Tuning an antibody Fv against a bacterial SCP2 domain-containing protein

The target, a bacterial SCP2 domain-containing protein: MTPDVIDTLITELGKSFKKGVFSAQATFYFQMGSHGATATVDGESSAFERGKTVESPDCTCQTSEEMFRKIWFEGYRPGLLDFIGGKIKTNNPLMLQQFLQAFGK

The starting antibody Fv: VH: QVQLKESGPGILQPSQTLSLTCSFSGFSPNGENFAVSWIRQPSGKGLEWLAHIMRLGIIAYNPSLKSRLKISKDTSNNQVFLKITSVDTADTATYYCVQGAFDYWGQGTSVTVSS VL: DIVLTQSPGSLAVSLGQRATISCRASESIGVGFDSNLHWYQQKPGQPPKLLIYRASNRASGIPDRFSGSGSRTDFTLTINPVEADDVATYYCQQDVFFISTFGAGTKLEIK

Predicted complex (target, then binder):
Amino acid sequence: MTPDVIDTLITELGKSFKKGVFSAQATFYFQMGSHGATATVDGESSAFERGKTVESPDCTCQTSEEMFRKIWFEGYRPGLLDFIGGKIKTNNPLMLQQFLQAFGK
Amino acid sequence: QVQLKESGPGILQPSQTLSLTCSFSGFSPNGENFAVSWIRQPSGKGLEWLAHIMRLGIIAYNPSLKSRLKISKDTSNNQVFLKITSVDTADTATYYCVQGAFDYWGQGTSVTVSS
Amino acid sequence: DIVLTQSPGSLAVSLGQRATISCRASESIGVGFDSNLHWYQQKPGQPPKLLIYRASNRASGIPDRFSGSGSRTDFTLTINPVEADDVATYYCQQDVFFISTFGAGTKLEIK
């Protein structure tokens, strides 16, 4: 049985956060299959919560658990086809890239 | 059948603004997979990506040229536009509009910036 | 920007032989056989034509004598056997996170 994606986020992403990538607070909502998580980051810290805990996050991202695991654990770097084809949907691709950078992805 | 056709001024002078139009057919500007890009090629040289525009107005620019580029679309007329401000001779090239992940290319339009 | 370095700049190959073109990235394009590194063929007076997408996938209508491989920073286009119709310039391209860059091209000629 594979741990759900939110448990993975809380365990792995909190340990790998790189300070200084963000200069101000930013909020993210991730919908990964049937699971959701809210991330709040700034220049010093990151925090993750299960579900949507911010009314108007600065960046939203919708993708599958499979795509998330490819990026985080298999070294996949998404390209134009993933965004055109809707495998990754976001309202702010530059912030999403910055988030991935802050976690070494 | 996907078709794209570029049009532009042919010749212009330094410091002017280059305006390019991509007229397309065979795909929907409101479709989930809509993406149009501009790529240029100076004569006898390599390819340089300029900009993407995707569904919902998501836009990306080549960072080295970003301050001079403006991409936009007119979904009513199936057109995408690119403007390049303050041109000089380094902007002389063939300009292509391209659909999707670069799988359908227009024939290109030649632009010469001459003194 | 991710810089793509192609080698060689040009090569001449006899009909029926193998041609090998290298593309090296300044940082990882990704891991696995679906890395976002693509190959194009361009003949004089024509726009580029997609040959290989995501490192190793042939585009529709591309014969199987064209193949791609590679991962992370090192990628290869192989043409085997080379035919007369293959005289062209070949470009690699990456599009990680919307920012596309191209290699400088490799010109293939017949000996």

The site is largely helical, with a hydrophobic stretch formed by Leu80, Leu81, Phe83 and Ile84. Beside it lie a loop from Gly75 to Gly79 and a helix carrying Pro93, Leu94, Leu96, Gln97 and Leu100. The starting heavy chain covers part of the hydrophobic surface, while the light chain also makes polar contacts around the loop. Binder residues are prefixed H: (heavy) or L: (light), target residues have no prefix, and numbering is sequential along each chain.

All structures and effects on binding here are computed, not measured. Each variant is built on and compared with the template, the best design so far.

With L:p.Asn36Gln/L:p.Phe97Trp, binding is expected to stay level with the template. In CDR-L1, L:Gln36 keeps the hydrogen bonds to Tyr76 and the Arg77 backbone. In CDR-L3, L:Phe97 rests on Pro78, Gln97 and Leu100, and the larger tryptophan also reaches Ile71, Phe83 and Leu96. Losses elsewhere, including the backbone bond from L:Val31 to Gly75, may offset this. Neither substitution is kept.

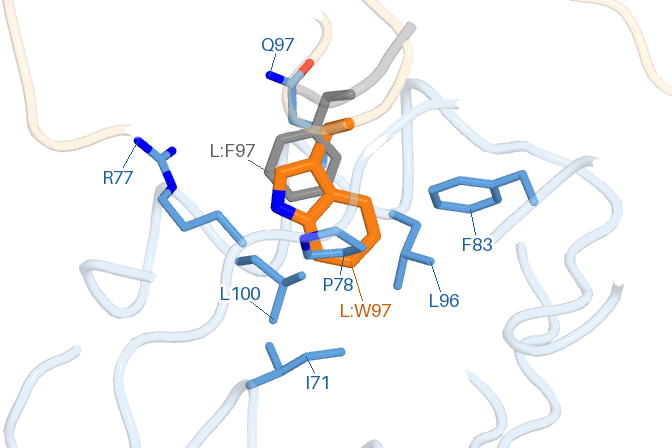
L:p.Phe97Trp near Ile71, Pro78, Phe83 and Leu100, with the old side chain gray, the new one orange and target residues blue. Throughout, dashed lines are the polar contacts of just the one model drawn; only those that persist from model to model count as bonds in the text.

For H:p.Ile58Val/L:p.Phe97Arg, the prediction is little change, so the template stays. The shorter H:Val58 still meets Pro93. L:Arg97 puts a positive charge near Arg77, but it retains Gln97 and Leu100, reaches Gln101 and hydrogen-bonds to the Lys105 backbone. Its long side chain may partly stand in for the ring.

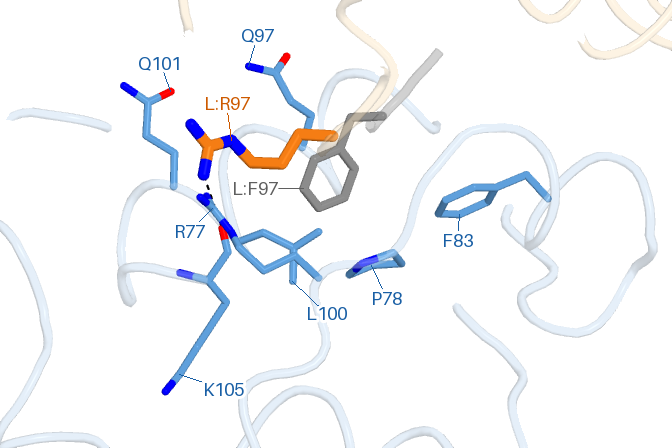
L:p.Phe97Arg with target Arg77, Gln97, Leu100 and Lys105.

Given L:p.Gly30Lys/L:p.Asn36Thr/L:p.Phe98Arg, the variant is expected to bind far worse than the template. L:Thr36 loses both hydrogen bonds that asparagine makes to the loop. L:Arg98 brings a charge against Leu80, Phe83 and Pro93, where phenylalanine offers a nonpolar face. L:Lys30 only grazes Gly75, though replacing glycine may constrain CDR-L1. Any of the three could contribute.

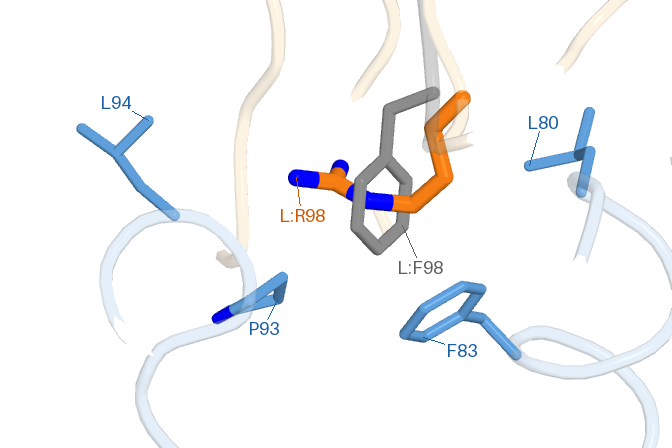
L:p.Phe98Arg among target Leu80, Phe83 and Pro93.

With L:p.Val96Gln/L:p.Phe97Leu, predicted binding ranks below the template. L:Leu97 holds Pro78 and Gln97 but no longer reaches Leu100. L:Gln96 lies against Arg77 as valine does, yet Arg77 loses its salt bridge to L:Glu27 and its hydrogen bond to the L:Ser28 backbone. Both thinner packing and a looser hold on the arginine are plausible causes.

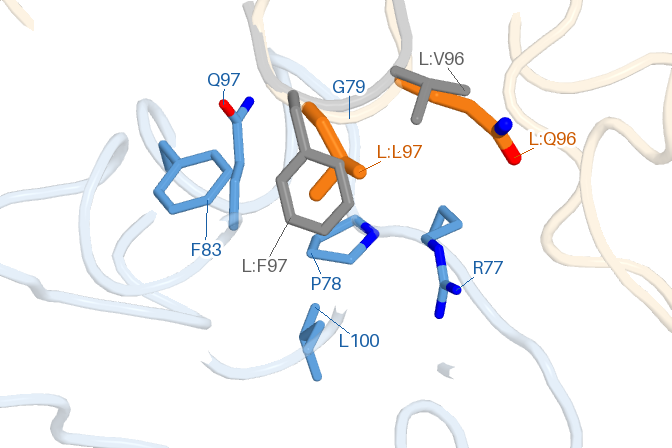
L:p.Val96Gln/L:p.Phe97Leu beside target Arg77, Pro78, Gln97 and Leu100.

Once L:p.Ile29Leu/L:p.Val31Pro is made, the modelled interaction is preserved, and the template stands. Either residue at L:29 only brushes Arg77. Proline has no amide hydrogen and loses valine's backbone bond to Gly75, but it nestles against both Gly75 and Tyr76. L:Asn36 also loses its bond to Tyr76, suggesting that this edge tolerates some rearrangement.

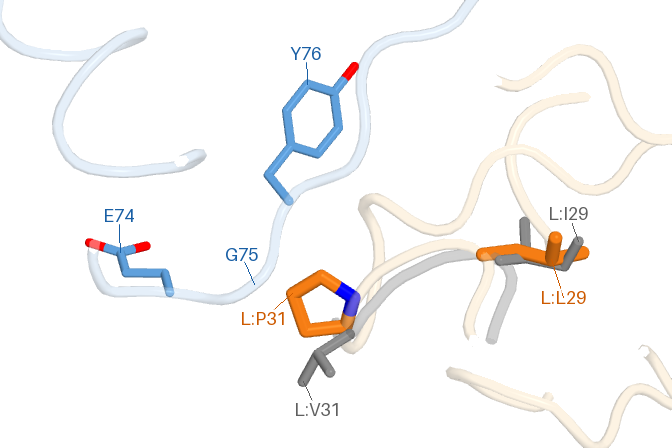
L:p.Ile29Leu/L:p.Val31Pro with target Glu74, Gly75 and Tyr76.

Introducing L:p.Ser28Tyr/L:p.Tyr53Glu is predicted to leave binding intact. L:Tyr28 keeps the backbone bond to Arg77 and adds packing there, while the framework position L:53 gives up a marginal touch on Leu81. Neighbouring L:Arg54 lets go of Tyr76 and Leu81, so gains and losses may cancel. The pair is not carried forward.

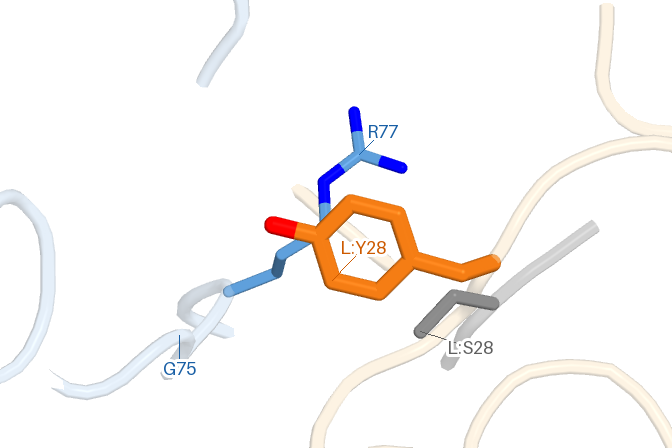
L:p.Ser28Tyr beside target Gly75 and Arg77.

With L:p.Glu27Leu/L:p.Tyr53Ala, binding is expected to hold steady, leaving the template as it is. Neither new residue makes a lasting target contact, and the salt bridge from L:Glu27 to Arg77 disappears. That ion pair seems dispensable, as can happen when water competes for both charges.

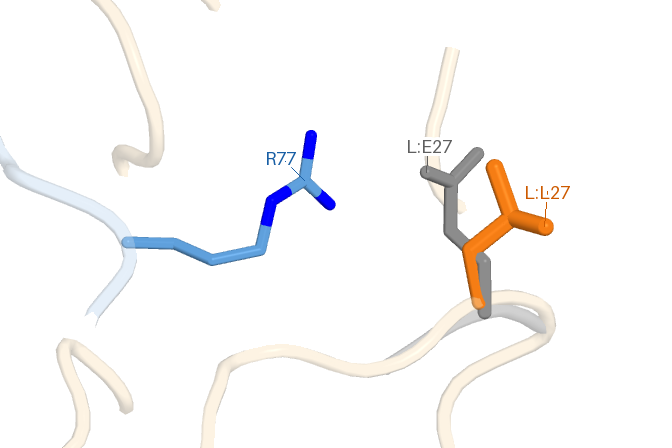
L:p.Glu27Leu and target Arg77.

For L:p.Asp95Thr/L:p.Phe97Glu, the prediction is a regression from the template. Both new residues form backbone hydrogen bonds with Leu80, and L:Glu97 pairs with Arg77. However, the phenylalanine's packing on Pro78 and Leu100 is gone, as is the aspartate's on Leu80. The added polar contacts apparently cannot repay that loss.

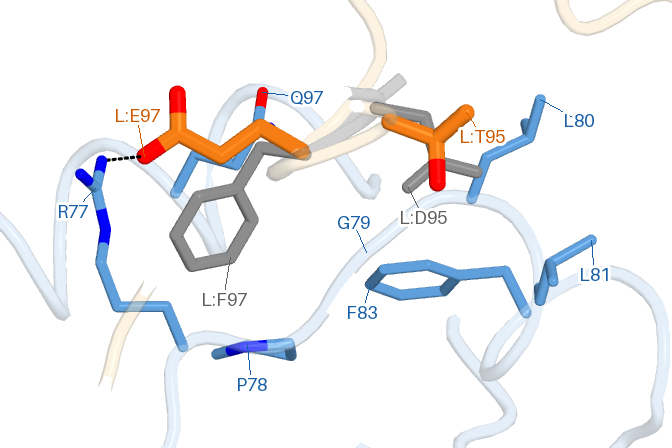
L:p.Asp95Thr/L:p.Phe97Glu with target Arg77, Pro78, Leu80 and Gln97.

Given H:p.Phe102Tyr/L:p.Val31Leu/L:p.Val96Gln, binding is expected to fall short of the template. H:Tyr102 turns a faint touch on Leu80 into packing, while L:Leu31 loses the backbone bond to Gly75. L:Gln96 still meets Arg77, but L:Glu27 and L:Ser28 again release it. That recurrence casts suspicion on the glutamine, although it is never tested alone.

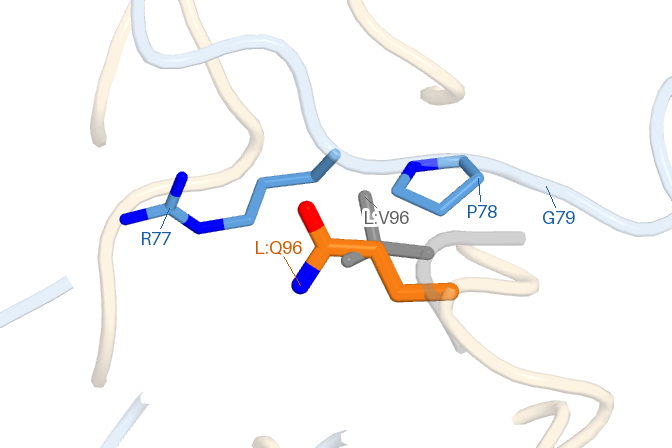
L:p.Val96Gln beside target Arg77, Pro78 and Gly79.

With H:p.Ala35Leu/H:p.Ala60Val/L:p.Phe97Trp, predicted binding ranks above the template. H:Leu35 spans Leu80 and Ile84, where alanine reaches only Ile84, and H:Val60 edges toward Pro93 and Leu94. L:Trp97 adds Phe83 and Leu96 to the phenylalanine's contacts. Larger nonpolar side chains seem to fill the site better. The earlier tryptophan variant only ties, which hints at a heavy-chain contribution without isolating it. All three substitutions enter the template.

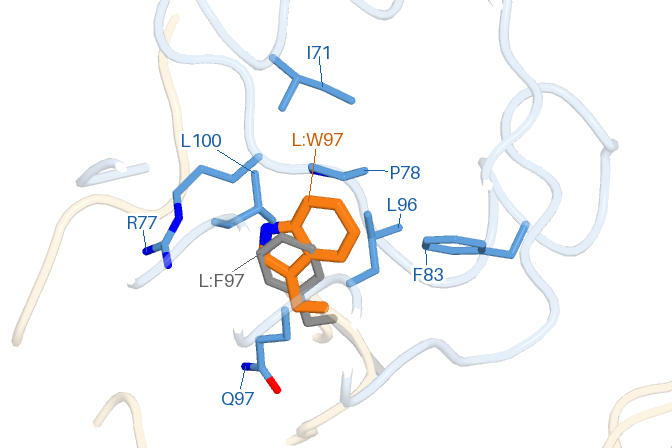
L:p.Phe97Trp among target Pro78, Phe83, Leu96 and Leu100.

Once L:p.Asp34Ile/L:p.Asn36Gln is made, the modelled interaction is about as strong as in the new template. L:Ile34 leans on Tyr76, which aspartate only skims, and L:Gln36 adds a hydrogen bond to Asp82 and packing on Pro78. Meanwhile L:Val31 loses its Gly75 bond and L:Trp97 leaves Phe83, perhaps an even trade. The template is unchanged.

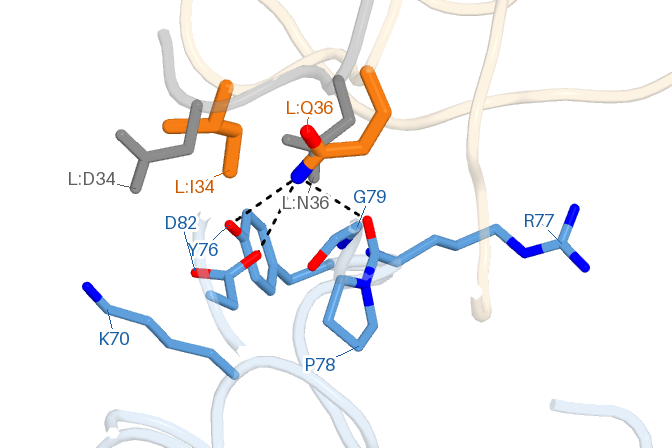
L:p.Asp34Ile/L:p.Asn36Gln with target Tyr76, Pro78 and Asp82.

Introducing L:p.Phe98Leu/L:p.Ile99Lys is predicted to raise binding. In the current template, L:Phe98 contacts Phe83 and Pro93; leucine keeps both and also fits against Leu80. Where L:Ile99 scarcely reaches Gln97, lysine hydrogen-bonds to it and lies along Leu94. A hydrocarbon stem with a polar tip plausibly suits that mixed surface. Their contributions cannot be separated, and both substitutions join the template.

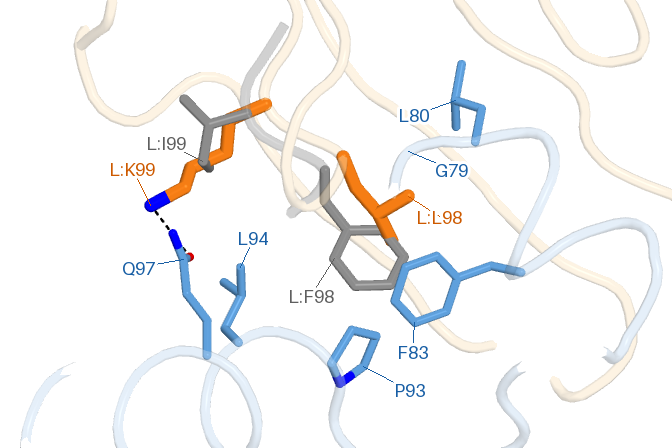
L:p.Phe98Leu/L:p.Ile99Lys with target Leu80, Phe83, Pro93, Leu94 and Gln97.

With L:p.Ile29Leu/L:p.Val31Ala/L:p.Asp34Ile, binding is expected to stay level. L:Leu29 remains peripheral, L:Ala31 keeps the backbone bond to Gly75 but loses valine's packing, and L:Ile34 gains packing on Tyr76. These CDR-L1 side chains appear to have little net influence, and none is adopted.

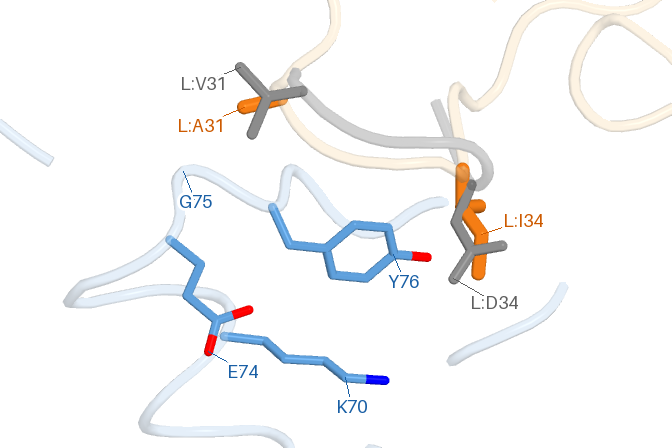
L:p.Val31Ala/L:p.Asp34Ile near target Lys70, Gly75 and Tyr76.

For L:p.Gly30Lys/L:p.Trp97Ser, the prediction is a large regression from the template. The complex cannot be modelled reliably, so no new contacts explain the result. Serine is presumably too small to replace tryptophan against Pro78, Phe83, Leu96, Gln97 and Leu100. But L:Lys30 also appears in the earlier steep drop, so losing glycine may matter too.

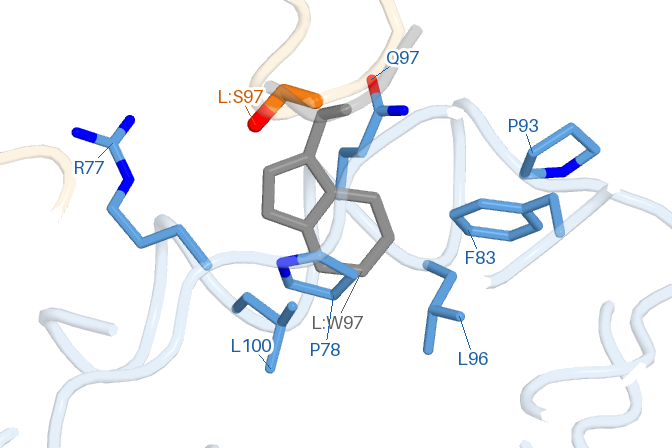
L:p.Trp97Ser with target Pro78, Phe83, Leu96 and Leu100.

Given H:p.Asn33Ser/L:p.Asp34Ile/L:p.Asn36Gln, the variant is expected to equal the template and does not replace it. H:Ser33 meets Ile84 just as asparagine does. The light-chain pair again adds packing on Tyr76 and Pro78 and a hydrogen bond to Asp82. The contacts do not explain why this brings no gain.

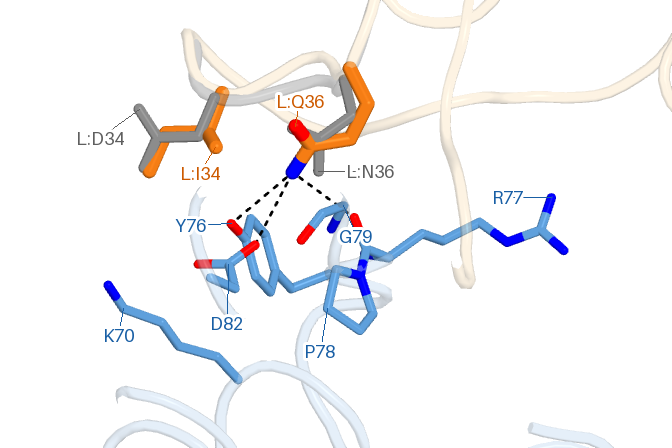
L:p.Asp34Ile/L:p.Asn36Gln beside target Tyr76, Arg77, Pro78 and Asp82.

The best design overall carries H:p.Ala35Leu/H:p.Ala60Val/L:p.Phe97Trp/L:p.Phe98Leu/L:p.Ile99Lys. It is predicted to bind far better than the starting antibody, with a confidently modelled interface.

Its sequence: VH: QVQLKESGPGILQPSQTLSLTCSFSGFSPNGENFLVSWIRQPSGKGLEWLAHIMRLGIIVYNPSLKSRLKISKDTSNNQVFLKITSVDTADTATYYCVQGAFDYWGQGTSVTVSS VL: DIVLTQSPGSLAVSLGQRATISCRASESIGVGFDSNLHWYQQKPGQPPKLLIYRASNRASGIPDRFSGSGSRTDFTLTINPVEADDVATYYCQQDVWLKSTFGAGTKLEIK

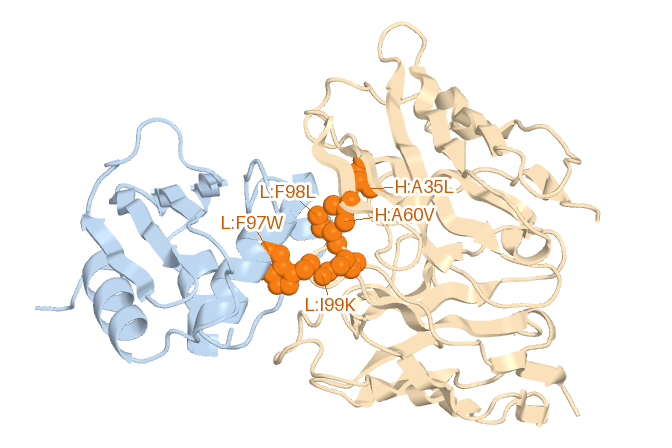
The whole final complex, with the target pale blue, the binder pale orange and side chains that differ from the start as orange spheres.

Against this target, the predictions favor generous nonpolar coverage of Leu80, Phe83, Ile84 and the neighbouring helix. In CDR-L3, that means a large side chain at L:97 that reaches Leu100, such as tryptophan, a hydrophobic one such as leucine at L:98, and lysine at L:99 to meet Leu94 and Gln97. On the heavy chain, the favored combination has leucine at H:35 over Leu80 and Ile84, and valine at H:60 against Leu94.

Along the target loop, the predictions favor asparagine or glutamine at L:36 for hydrogen bonding, valine at L:96 beside Arg77, and keeping glycine at L:30. Positions L:27, L:28, L:29, L:34 and L:53 look more permissive. The choices to avoid, each seen only alongside other substitutions, are serine, leucine or glutamate at L:97, arginine at L:98, glutamine at L:96, threonine at L:36 and lysine at L:30.